The target is a putative phosphoglycerate mutase from Actinomycetota.

Target sequence: MRLYLTRHGQTASNVGRLLDTAAPGADLTDLGRQQARDLVERVATMLAVEDLGAVYASDLVRARQTATPLAQSLGLDVVVVDGLREIQAGDWEMTDDWMPFVEAVTRWGDDPTERIPGGETGVEFMQRYEDALLRIAGDGHSAALAVSHGAAIRCWTTATFGLGTDFFATRNLDNTLVVTLEHEPSTGWGLVAWGDEPVVDA

Starting nanobody, numbered sequentially along the chain: QLQLVESGGGLVQAGGSMRLSCAASGSFFGYRMGWHRQAPGKQRELVAAIGFFSTYYDDSVKGRFTISRDNTKNTVYLQMNSLKVEDTAVYYCARSVRFGDRVIYYWGQGTQVTVSS

All structures and binding effects here are computed with a model rather than measured.

## Trial 1

Does Tyr31Leu in the binder's CDR1 weaken its interaction with the target?

Prediction: No, the modelled interaction tightens, making this variant the current lead. Tyr31 rests against target Gly162, whereas leucine only grazes target Ala159, Thr160 and Gly162. A smaller side chain may fit more easily, though no new close contact explains the gain.

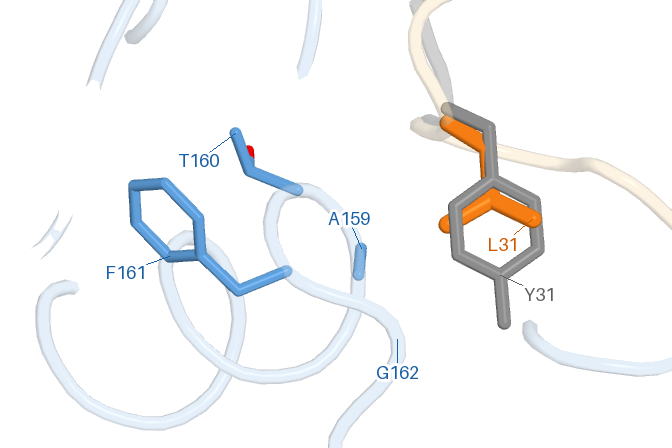
Tyr31Leu, with the old side chain gray, the new one orange, and target Ala159, Thr160, Phe161 and Gly162 blue. Here and below, any dashes link polar atoms that lie close in one sampled model; the description keeps to bonds found in a majority of the models.

## Trial 2

What is Phe52Asp in CDR2 likely to do to binding?

Prediction: Likely diminish it. The ring lies against target helix residues Val123, Met126 and Gln127, while aspartate scarcely reaches Met126. A short, charged group probably suits this largely nonpolar patch poorly.

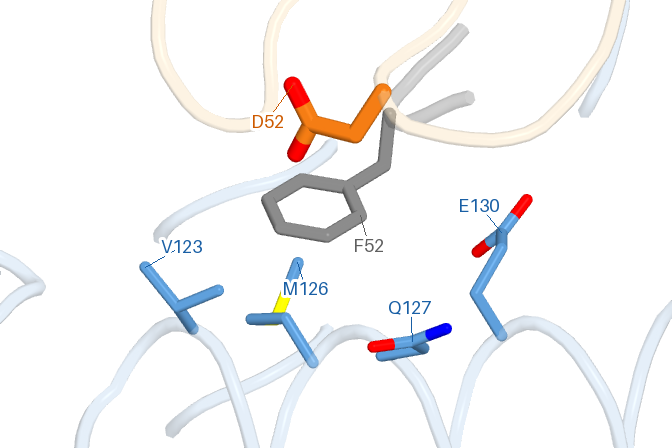
Phe52Asp beside target Val123, Met126 and Gln127.

## Trial 3

How does a variant with Gly30Thr in CDR1 and Phe53Leu in CDR2 compare with the current lead in affinity?

Prediction: It is expected to match the lead closely, and is not kept. Thr30 gains contact with target Met126 and a hydrogen bond to the Ala159 backbone. Binder position 53 trades target Leu134 for Gln127. Losses elsewhere, including binder Ser27's hydrogen bond to target Gly109, may offset any benefit.

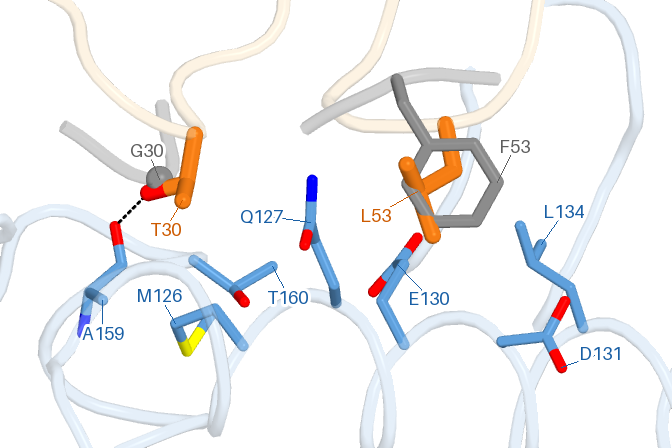
Gly30Thr and Phe53Leu with target Met126, Gln127, Leu134 and Ala159.

## Trial 4

Does Phe28Ile in CDR1 make the nanobody a weaker binder?

Prediction: No, a stronger one in the model, and it becomes the current lead. Neither residue contacts the target consistently. Binder Arg98 gains a hydrogen bond to the target's Glu182 backbone, so the benefit may be indirect, but its cause is unclear.

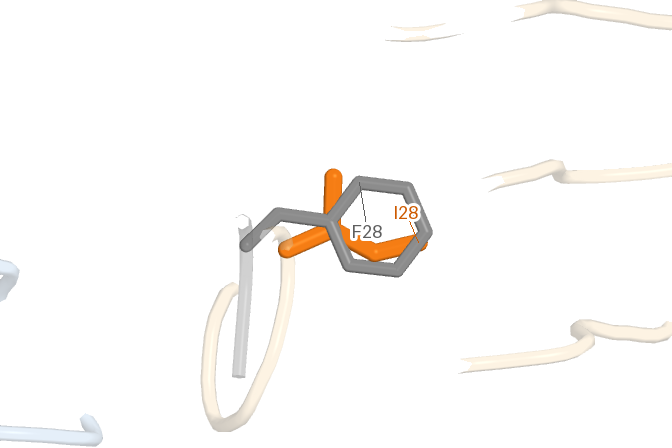
Phe28Ile, with no target residue near enough to draw.

## Trial 5

Do Val97Ile and Arg98Asn in CDR3 weaken the interaction?

Prediction: Yes, the computed interaction weakens greatly. Asn98 keeps hydrogen bonds to target Thr187 and Leu191 but lacks arginine's salt bridges to Glu182 and Glu184. Ile97 only brushes target Phe161, and binder Phe99 loses much of its hydrophobic contact. Lost charge plausibly contributes, though either replacement could be costly.

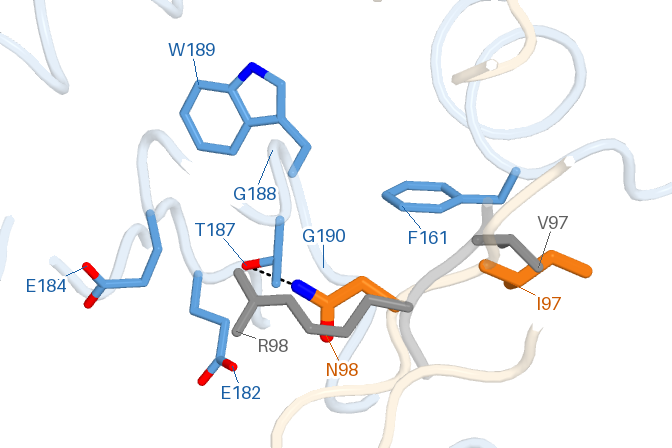
Val97Ile and Arg98Asn with target Phe161, Glu182, Glu184 and Thr187.

## Trial 6

What is Phe53Gly in CDR2 likely to do to binding?

Prediction: Likely nothing, so the current lead stays. The ring's contacts with target Glu130 and Asp131 disappear, while binder Ser54 takes over against target Leu134. An aromatic ring apparently adds little beside these acidic residues.

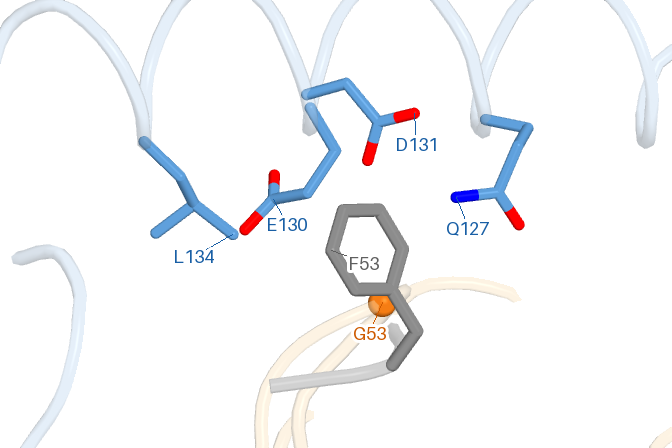
Phe53Gly beside target Glu130, Asp131 and Leu134.

## Trial 7

How does a variant with Phe29Leu in CDR1 and Phe99Ala in CDR3 compare with the current lead in affinity?

Prediction: It is expected to fall far short. Phe29 nestles among target Pro112, Gly122, Val123 and Met126, while Phe99 meets target Phe161, Leu163, Leu191, Val199 and Asp201. Shrinking both probably sacrifices nonpolar contact, but the variant cannot be placed reliably on the target, and the two effects cannot be separated.

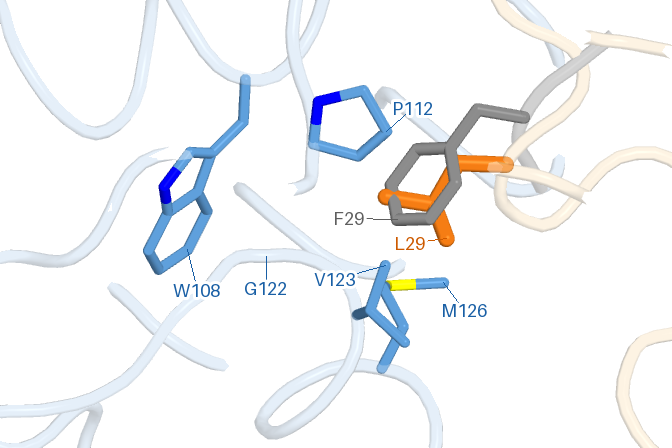
Phe29Leu beside target Pro112, Gly122, Val123 and Met126.

## Trial 8

Do Arg32Pro in CDR1 and Phe99Leu in CDR3 make the nanobody a weaker binder?

Prediction: Yes, much weaker in the model. Arg32 hydrogen-bonds to the target backbone at Pro185, Ser186 and Thr187. Proline cannot donate such bonds, and leucine offers less surface than Phe99. Either could matter, and the variant's structure is too uncertain to say which.

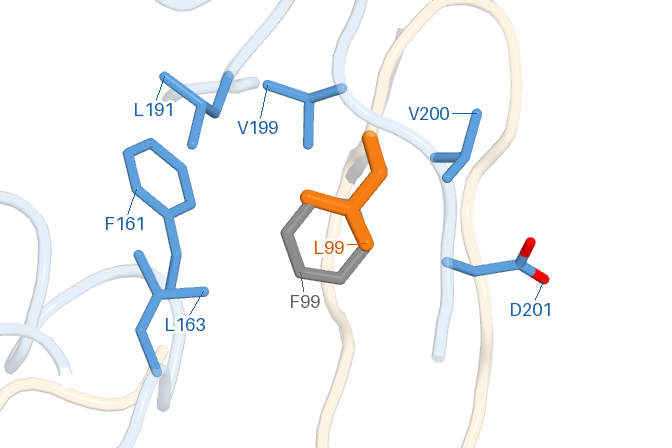
Phe99Leu beside target Phe161, Leu163, Leu191 and Val199.

## Trial 9

Does Gly30Ile in CDR1 weaken the interaction?

Prediction: Yes, the modelled interaction weakens sharply. Gly30 lightly touches target Met126, Ala159 and Thr160; with isoleucine, no dependable binding arrangement emerges. Since threonine is tolerated alongside Phe53Leu, the difficulty may be isoleucine's greater bulk or lack of a hydroxyl.

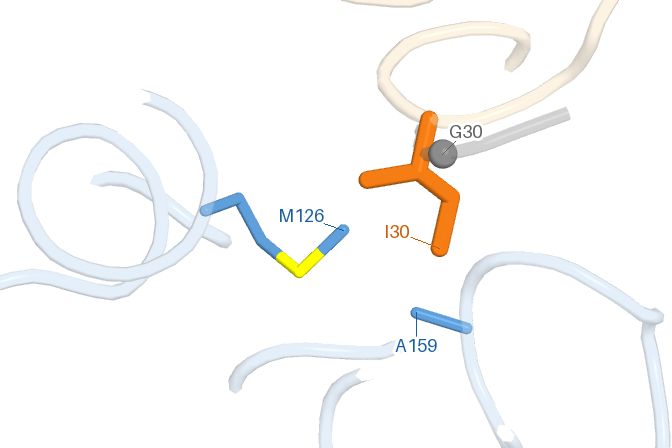
Gly30Ile beside target Met126 and Ala159.

## Trial 10

What is Phe29Trp in CDR1 likely to do to binding?

Prediction: Likely diminish it greatly. Tryptophan retains target Pro112, Gly122 and Met126, gains Trp108 and Ala159, and loses Val123. These contacts alone do not explain the drop, though the larger ring may fit awkwardly.

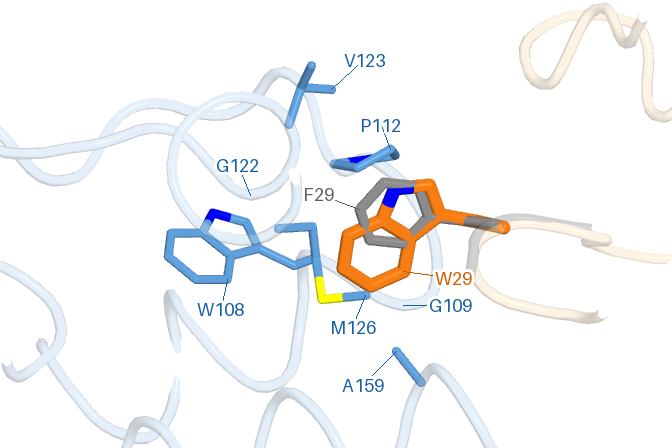
Phe29Trp with target Trp108, Pro112, Val123, Met126 and Ala159.

## Trial 11

How does the CDR3 variant Arg98Ser compare with the current lead in affinity?

Prediction: Its computed affinity falls short. Serine keeps only the backbone hydrogen bond with target Leu191, giving up the salt bridges to Glu182 and Glu184 and the hydrogen bond to Thr187. This acidic target strand appears to favor a long, positive side chain.

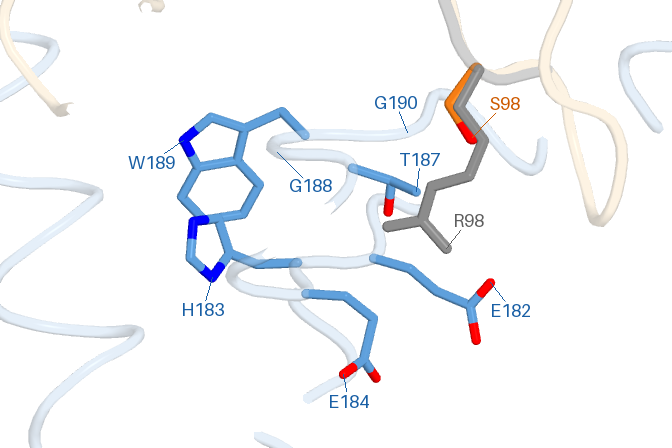
Arg98Ser beside target Glu182, Glu184 and Thr187.

## Trial 12

Does Ser54Tyr in CDR2 make the nanobody a weaker binder?

Prediction: Yes, it is expected to be far weaker. Tyrosine presses against target Leu134, which serine only skims. Elsewhere, binder Arg102 gains a salt bridge to target Asp201, and binder Arg32 loses its hydrogen bond to target Pro185. The bulky ring may shift the binder, but these mixed changes leave the large loss unexplained.

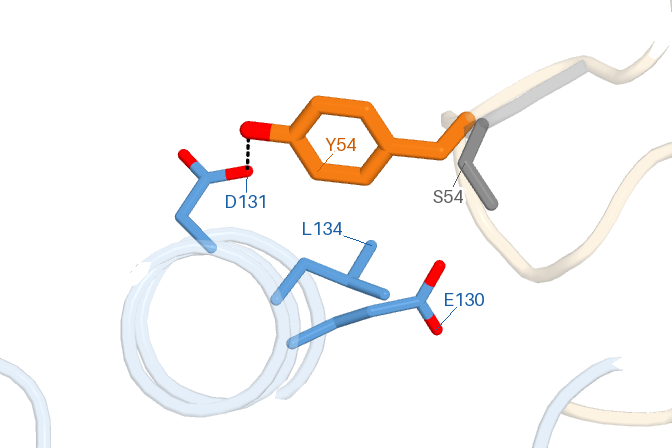
Ser54Tyr beside target Glu130, Asp131 and Leu134.

## Trial 13

Does Val97Leu in CDR3 weaken the interaction?

Prediction: Yes, the computed interaction is much weaker. Both residues contact target Phe161, but binder Arg98 loses its hydrogen bond to the target's Glu182 backbone. Leucine's extra length and different branching may disturb the loop.

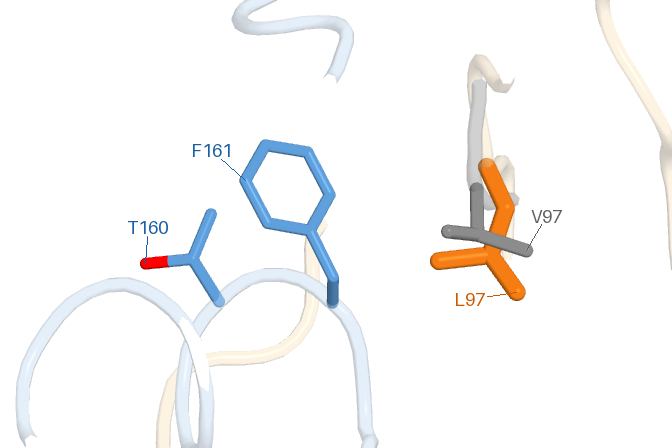
Val97Leu beside target Thr160 and Phe161.

## Trial 14

What are Phe53Val in CDR2 and Gly100Ala in CDR3 likely to do to binding?

Prediction: Likely enhance it, and both join the current lead. Val53 keeps contact with target Glu130 and exchanges Asp131 and Leu134 for Gln127. Ala100 preserves the backbone hydrogen bond with target Leu191, and binder Arg98 gains contact with target Trp189. Alanine may steady the loop, but neither replacement can be credited alone.

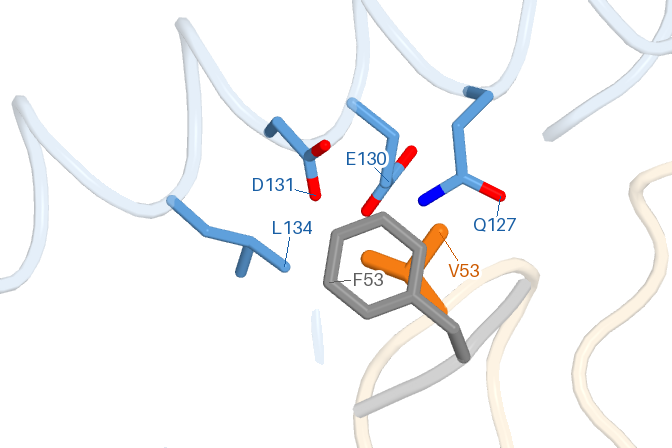
Phe53Val beside target Gln127, Glu130, Asp131 and Leu134.

## Trial 15

How does a variant with Ser27Glu in CDR1 and Val97Ile in CDR3 compare with the current lead in affinity?

Prediction: It is expected to fall short. Glu27 gives up serine's hydrogen bond to the target's Gly109 backbone and lies against Asp110, where like charges may repel. Ile97 loosens contact with target Phe161, while binder Phe99 loses target Leu163 and binder Ala100 its bond to target Leu191. Either replacement could be responsible.

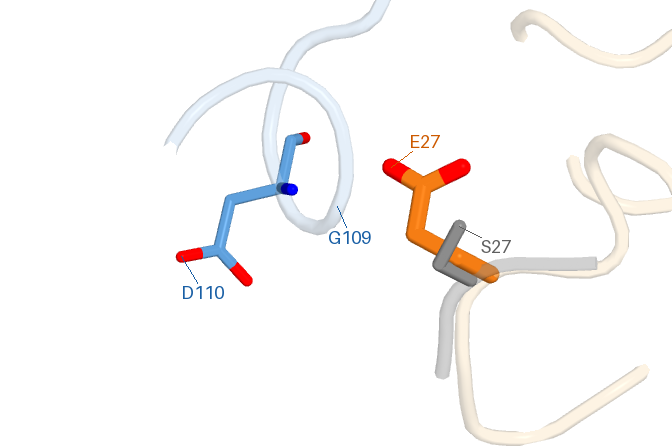
Ser27Glu beside target Gly109 and Asp110.

## What the predictions favor

The best design carries Phe28Ile, Tyr31Leu, Phe53Val and Gly100Ala. It has a confidently modelled interface and is predicted to bind far better than the start.

Final sequence: QLQLVESGGGLVQAGGSMRLSCAASGSIFGLRMGWHRQAPGKQRELVAAIGFVSTYYDDSVKGRFTISRDNTKNTVYLQMNSLKVEDTAVYYCARSVRFADRVIYYWGQGTQVTVSS

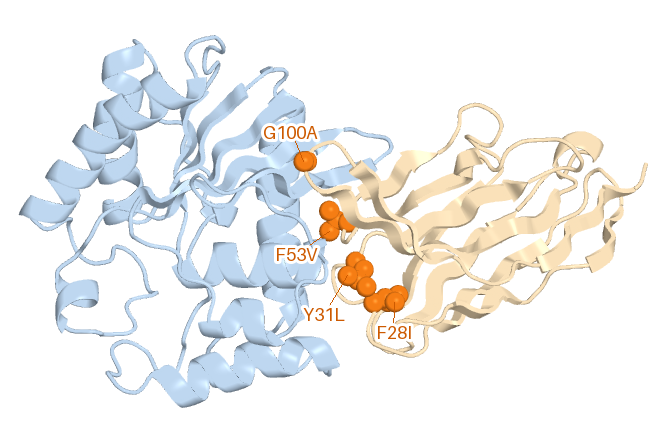
The final complex, with the target pale blue, the binder pale orange and side chains that differ from the start as orange spheres.

The predictions favor phenylalanine at binder positions 29 and 52, against target Val123 and Met126, and probably at 99, against target Leu163, Leu191 and Val199. They favor arginine at 98, facing target Glu182, and probably at 32, reaching the target backbone around Ser186; positions 32 and 99 change only in paired replacements. The backbones of binder residues 98 and 100 hydrogen-bond with target Leu191, and binder Ser27 with target Gly109.

Around these contacts, the binder fares best with valine at 97, aliphatic residues at 28 and 31, and the Val53 and Ala100 pair. The predictions argue against aspartate at 52, removing the charge at 98, and added bulk such as tryptophan at 29, isoleucine at 30, tyrosine at 54 or leucine at 97.